Engineer: The target is a STAS/SEC14 domain-containing protein from Sphingomonas: MLTFTPLSPRAIEVTAEGHFTAADVAPALDKLAATLDTTPQLDILADVRGSPSVSLSAIAEELKHLPLLIRLIRAIDRVAIVADAGWVRTASRIESALIPGVHYEVYERKDEAHARAWLLRETDRPRPD

The starting minibinder is: EEEEEEDEEIIRIVKEPAEKKLKKLEKMEEEAGDDDDEEELQFYANIFLINTYFFLARLVRWRRRRREEEEEEEQ

Here is the predicted structure of the unmutated complex.
Amino acid sequence: MLTFTPLSPRAIEVTAEGHFTAADVAPALDKLAATLDTTPQLDILADVRGSPSVSLSAIAEELKHLPLLIRLIRAIDRVAIVADAGWVRTASRIESALIPGVHYEVYERKDEAHARAWLLRETDRPRPD
Amino acid sequence: EEEEEEDEEIIRIVKEPAEKKLKKLEKMEEEAGDDDDEEELQFYANIFLINTYFFLARLVRWRRRRREEEEEEEQ
């Protein structure tokens, strides 16, 4: 299940749980396009619950929408990923330092409150001390 | 106009290799028989999606930065 929740005019929460198919991805991409129509810069909180899985059909569906993904990439400023321990290793393979202009942070579940504060720009410190 | 041409080039660079990899994973799925094989396939599918996404993001952001540098040099 893939759920989009507005957090602010420039921030969305994306919750990922369970198994995704092309039928789950297509409506999510429509919501993403609508969001990008209303804001030039987008911050994303990705709440990854458990160990979500993706079908090959969902991947094929995303490849049909590369122009939209390019729009997203140009708009992204901050991305906070909150994951459970079982998925943290996968999230840690993200090469955020190699993407110019994107501020990317991975958080464990216990640090979710800080991730939200950073994403909503209540603090400029991406990590708790 | 220039962004549309960059977007089309970026799409061409990313899409064909990604579709080739996807076909390879589909063949692995047809050959998978056990729960352990399915878990391994799912791990590869997740890594493939993530790596493709970051490859796309690097191309998009890298091309934008280079264009801005060229404009500054022309002033």
């Amino acid at each position: 299940m893939l759920t989009f929740t507005p957090l602010s005019p420039r921030a969305i929460e994306v919750t990922a749980e369970g198994h995704f198919t092309a039928a789950d991805v297509a409506p999510a991409l429509d919501k993403l396009a609508a969001t990008l129509d209303t804001t030039p810069q987008l911050d994303i909180l990705a709440d990854v619950r458990g160990s979500p899985s993706v079908s090959l059909s969902a991947i094929a569906e995303e490849l049909k929408h590369l122009p939209l993904l390019i729009r997203l990439i140009r708009a992204i400023d901050r991305v906070a990923i909150v994951a459970d321990a079982g998925w943290v290793r996968t999230a840690s393979r993200i090469e955020s330092a190699l993407i110019p202009g994107v501020h990317y942070e991975v958080y464990e579940r216990k640090d979710e409150a800080h991730a939200r504060a950073w994403l909503l720009r209540e603090t400029d410190r991406p990590r708790p001390d | 106009e220039e962004e549309e041409e960059e977007d089309e080039e970026i799409i061409r660079i990313v899409k064909e290799p990604a579709e080739k990899k996807l076909k390879k994973l589909e063949k692995m799925e047809e050959e998978a028989g056990d729960d352990d094989d399915e878990e391994e396939l799912q791990f590869y599918a997740n890594i493939f999606l993530i790596n493709t996404y970051f490859f796309l993001a690097r191309l998009v952001r890298w091309r934008r930065r280079r264009r801005e540098e060229e404009e500054e040099e022309e002033q």

Analyst: The structures are modeled, so every effect on binding is a prediction rather than a measurement.

Engineer: What do D7I and R58S do to the binder?

Analyst: Predicted affinity is lower. In the parent, Asp7 on helix 1 forms a salt bridge with target Arg74, and Arg58 on helix 2 meets target Leu98. Isoleucine cannot keep that charge pairing, but the variant has no reliable placement to show what matters.

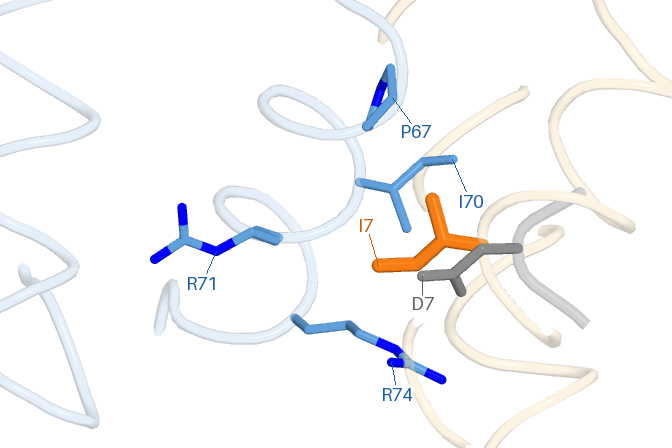
D7I near target Ile70 and Arg74, with old side chains gray, new ones orange and target residues blue. The close-ups each come from a single predicted structure, whose polar contacts are dashed; the text counts only contacts that most of the models share.

Engineer: What about I11M with Y53L?

Analyst: Predicted affinity decreases sharply. The parent's Ile11 rests against target Leu66, Pro67 and Ile70, and its Tyr53 against target Leu69. Both replacements are hydrophobic, so shape may matter, though the modeled complex is too uncertain to say.

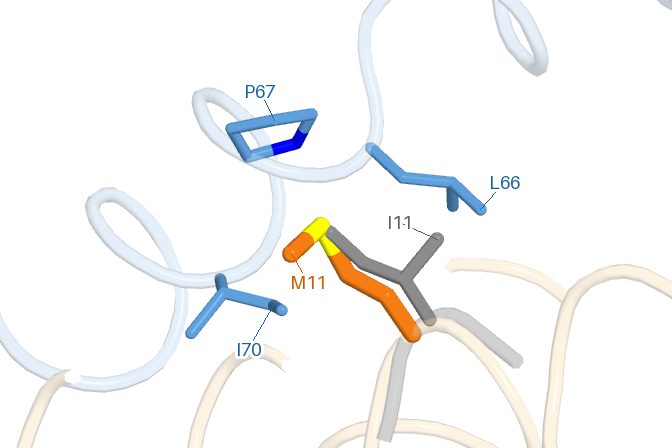
I11M beside target Leu66, Pro67 and Ile70.

Engineer: And A18R with Y53F?

Analyst: This variant underperforms badly in silico, with no dependable binding geometry. Arginine puts bulk and charge where the small Ala18 faces target Leu63, while phenylalanine removes the hydroxyl of Tyr53. Either could be responsible.

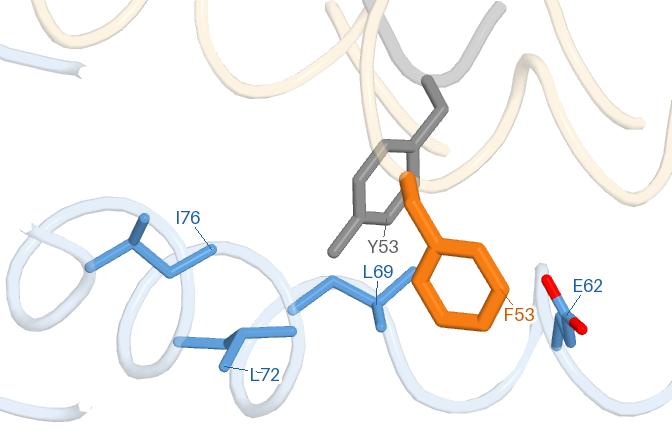
Y53F, overlaid on the parent's complex, near target Glu62, Leu69 and Leu72.

Engineer: How do F48E and R61W fare?

Analyst: Predicted affinity is about the same, so the parent stays. Glu48 gives up the phenylalanine's contact with target Ile59. Trp61 loses arginine's hydrogen bonds to the backbone of target Ile73 and Ile76, but lies against Ile73, Ile99, Gly101 and Val102, which may compensate.

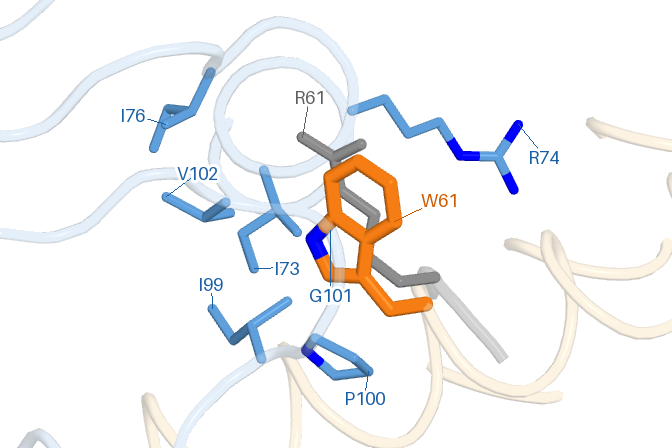
R61W among target Ile73, Ile76 and Ile99 through Val102.

Engineer: What happens with E3T and Y53W?

Analyst: Predicted affinity increases, making this the new parent. Trp53 keeps tyrosine's contact with target Leu69, reaches Leu72 and hydrogen-bonds to Glu62. A large ring with a hydrogen-bond donor plausibly suits this partly hydrophobic, partly acidic site. Binder Asn46 also gains a hydrogen bond to the backbone of target Val54. Position 3 only grazes target Arg74 either way, though neither mutation is tested alone.

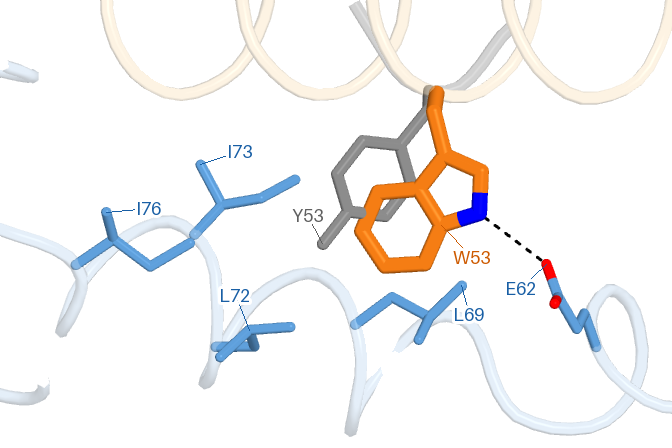
Y53W beside target Glu62, Leu69 and Leu72.

Engineer: Where do L56H and R61Q lead?

Analyst: To much lower predicted affinity and no trustworthy complex. Binder Leu56 lies against target Leu69 and Ile73, probably a poor setting for polar histidine. Glutamine is shorter than Arg61 and may not reach its backbone partners.

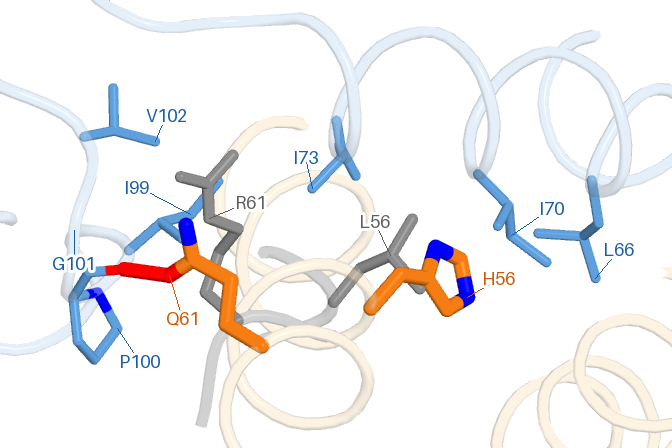
L56H and R61Q near target Ile70, Ile73 and Ile99.

Engineer: What about I11W with A57V?

Analyst: Predicted affinity decreases steeply. Both enlarge side chains already touching the target: Ile11 at Leu66, Pro67 and Ile70, and Ala57 at Ile73 and Ile99. Crowding is plausible, but the variant's placement is unresolved.

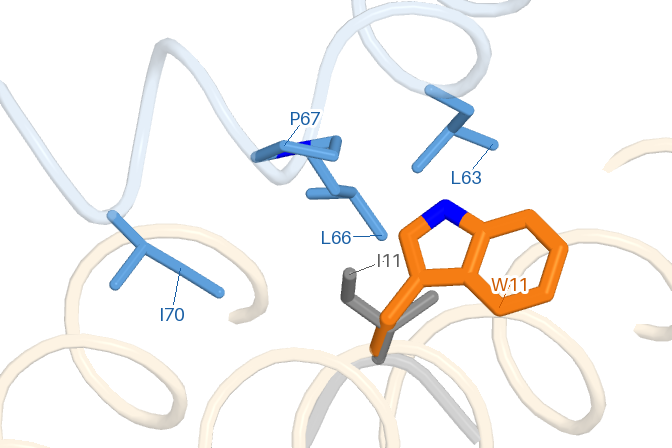
I11W near target Leu66, Pro67 and Ile70.

Engineer: And D7T with L49H?

Analyst: The variant outperforms the parent in silico and replaces it. Thr7 swaps the salt bridge with target Arg74 for a hydrogen bond. His49 retains leucine's contacts with target Val54 and Ile59 and adds a hydrogen bond to Glu62, so it may serve both the greasy patch and its charged edge. Binder Trp62 also picks up target Pro100, while Ile50 loses target Trp87.

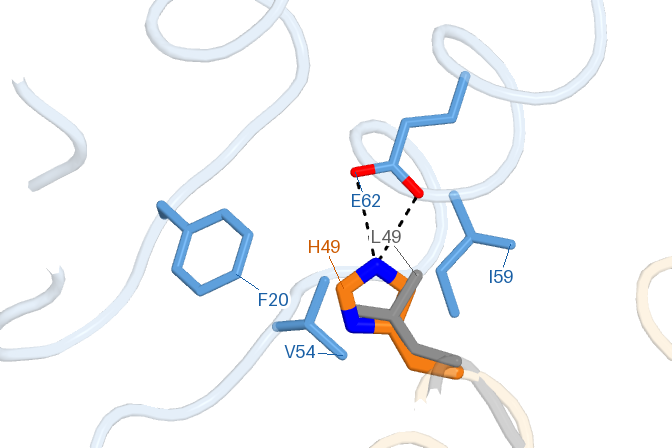
L49H among target Val54, Ile59 and Glu62.

Engineer: What do E1S and L41V change?

Analyst: Predicted affinity is higher, and both are kept. Neither the binder's first residue nor position 41 on helix 2 holds onto the target before or after, so contacts don't explain the gain.

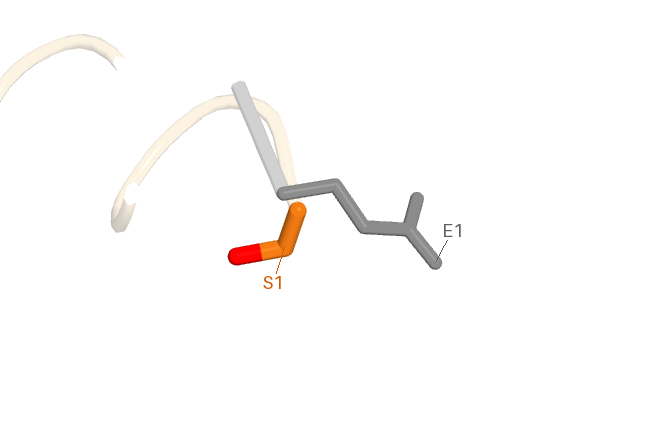
E1S, with no target residue close enough to draw.

Engineer: How about Q42N and I50N?

Analyst: Predicted affinity hardly moves, and neither is kept. The shorter Asn42 loses glutamine's hydrogen bond to the backbone of target Val54, and Asn50 leaves target Ile94. Binder Ala45 and Phe54 gain contacts with target Leu56 and Leu98, respectively, perhaps offsetting this.

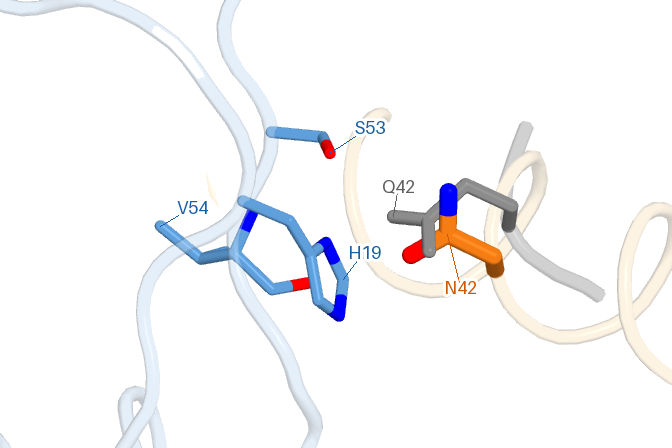
Q42N near target His19, Ser53 and Val54.

Engineer: And T3E with I11V?

Analyst: It matches the parent in silico and is set aside. The restored Glu3 forms a salt bridge with target Arg74, while the smaller Val11 keeps target Leu66 and Pro67 but loses Ile70. The effects may cancel, or both may be small.

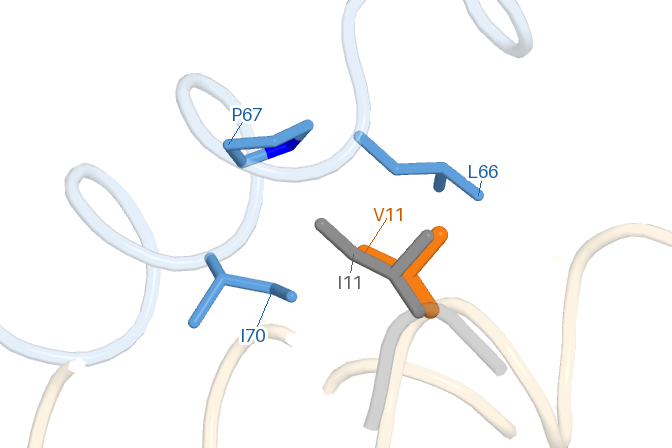
I11V beside target Leu66, Pro67 and Ile70.

Engineer: What comes of F48L and I50G?

Analyst: Predicted affinity increases, and this becomes the parent. Leu48 preserves the contact with target Ile59, whereas Gly50 gives up target Ile94. Binder Phe54 gains target Leu98, as it does in the Asn50 variant. Shrinking position 50 might let helix 2 settle differently, but the contacts offer no clear explanation.

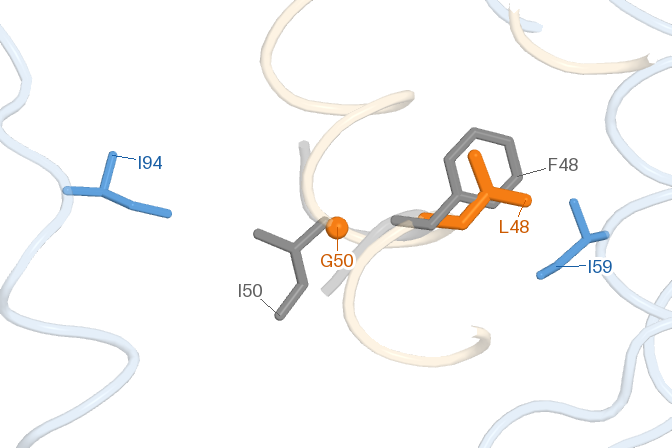
F48L and I50G with target Ile59 and Ile94.

Engineer: What about E6D and E19Q?

Analyst: This pair outperforms the parent in silico and is carried forward. Asp6 keeps glutamate's salt bridge with target Arg74, and Gln19 skims target Leu63 as Glu19 does. The contacts are unchanged, leaving the cause open.

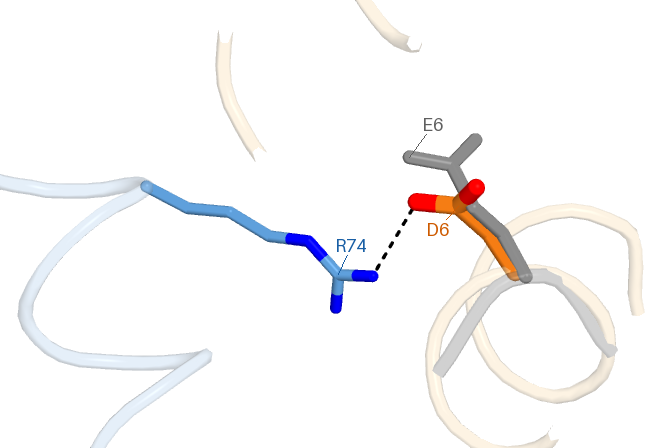
E6D beside target Arg74.

Engineer: And R58L with R61P?

Analyst: Predicted affinity is far lower. The parent's Arg61 hydrogen-bonds to the backbone of target Ile73, Ile76 and Pro100. Proline donates no hydrogen bonds, can distort a helix, and here touches only Pro100. Leu58 loses arginine's slight touch on target Ile99, and binder Phe54 and Ala57 also shed contacts, suggesting wider disruption.

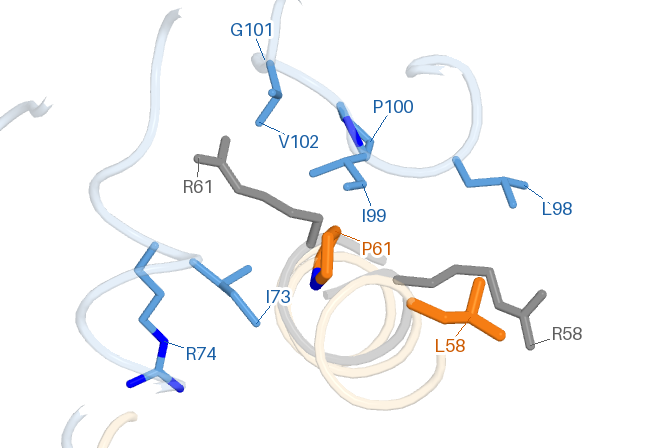
R58L and R61P near target Ile73, Leu98, Ile99 and Pro100.

Engineer: How do N46W and R61V do?

Analyst: They underperform by a wide margin in silico. Trp46 spreads across target Phe20, Pro52, Ser53, Val54 and Trp87, but the hydrogen bonds from binder Asn46 and Gln42 to the Val54 backbone disappear. Val61 merely brushes target Ile99 and Gly101. Unlike tryptophan there, it may be too small to make up for arginine's lost bonds.

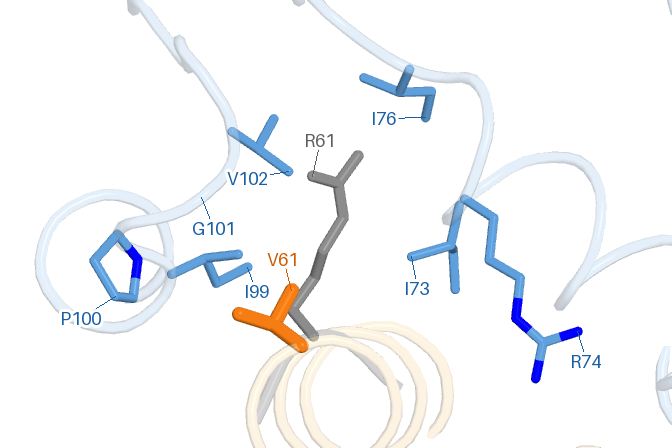
R61V near target Ile73, Ile76, Ile99 and Gly101.

Engineer: What happens with E26Q and E29R?

Analyst: Predicted affinity is essentially unchanged, and the parent stands. Both helix 1 positions still lean on target Leu56, probably through the carbon stretch of their side chains, whatever the charge at the tip.

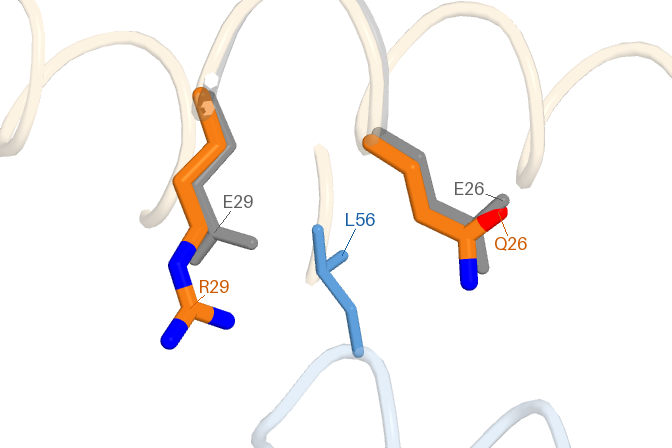
E26Q and E29R around target Leu56.

Engineer: And R58E with W62N?

Analyst: Predicted affinity decreases greatly. Glu58 has no lasting contact, and Asn62 only grazes target Pro100, which the tryptophan ring covers in the parent. Binder Phe54 also loses target Ile94 and Ile99. Losing the ring or reversing the charge could unsettle this end of helix 2.

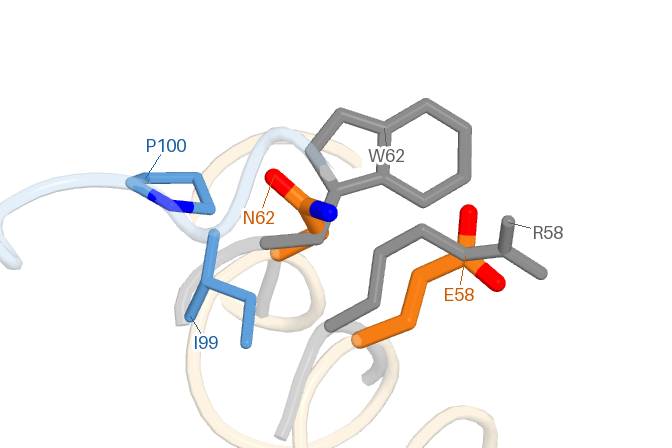
R58E and W62N near target Ile99 and Pro100.

Engineer: What about A45M with L48I?

Analyst: Predicted affinity is lower. Met45 reaches target Ser55 and Leu56, where alanine makes only light contact, but Ile48 loses target Ile59. Since the Glu48 variant loses that contact without a net penalty, it may not be the explanation. The bulkier methionine could be shifting the helix, as binder Leu56 also leaves target Ile70.

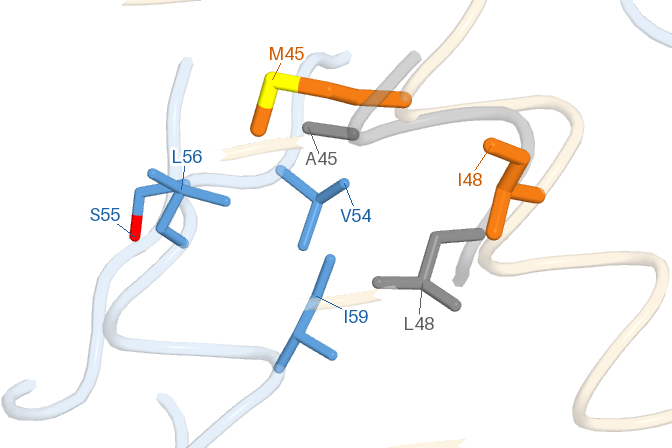
A45M and L48I near target Ser55, Leu56 and Ile59.

Engineer: Which design is best overall?

Analyst: The one completed by E6D and E19Q, which also carries E1S, E3T, D7T, L41V, F48L, L49H, I50G and Y53W. Its modeled interface is confident, and its predicted affinity is far higher than the starting design's.

Its sequence is: SETEEDTEEIIRIVKEPAQKKLKKLEKMEEEAGDDDDEEEVQFYANILHGNTWFFLARLVRWRRRRREEEEEEEQ

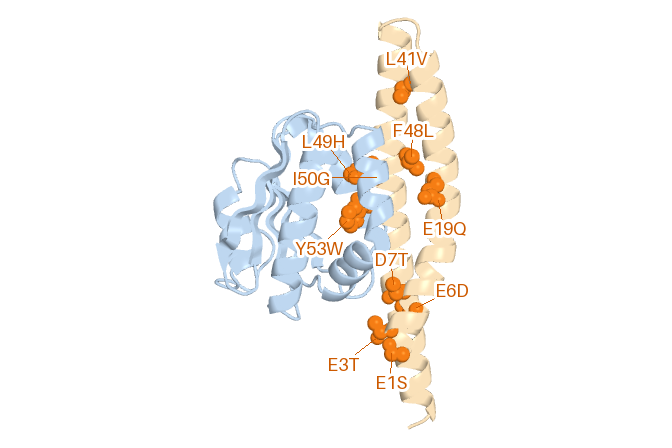
The final complex, with the target pale blue, the binder pale orange and side chains that differ from the start as orange spheres.

Engineer: So what does this target want from a binder?

Analyst: The predictions favor two helices covering its hydrophobic stretch from Leu56 to Ile73. Binder Ile11, Ala18, Leu22, Leu56, Ala57 and Val60 supply compact nonpolar side chains, while aromatic Phe54 and Trp62 meet target Ile94, Ile99 and Pro100.

They also favor well-placed polar partners: binder His49 and Trp53 for target Glu62, Asp6 and Thr7 for target Arg74, and Gln42 and Asn46 for the target's Val54 backbone. Position 61 suits a long arginine that reaches the backbone, though tryptophan appears tolerated. Positions 26, 29 and 50 look permissive.

Because mutations come in pairs, the cautions are inferences. The predictions disfavor bulk at binder positions 11, 18, 45, 46 and 57, histidine at 56, leucine or phenylalanine at 53, and shorter side chains at 61 or 62. Every variant replacing Arg58 also has lower predicted affinity, despite that residue's slight contact.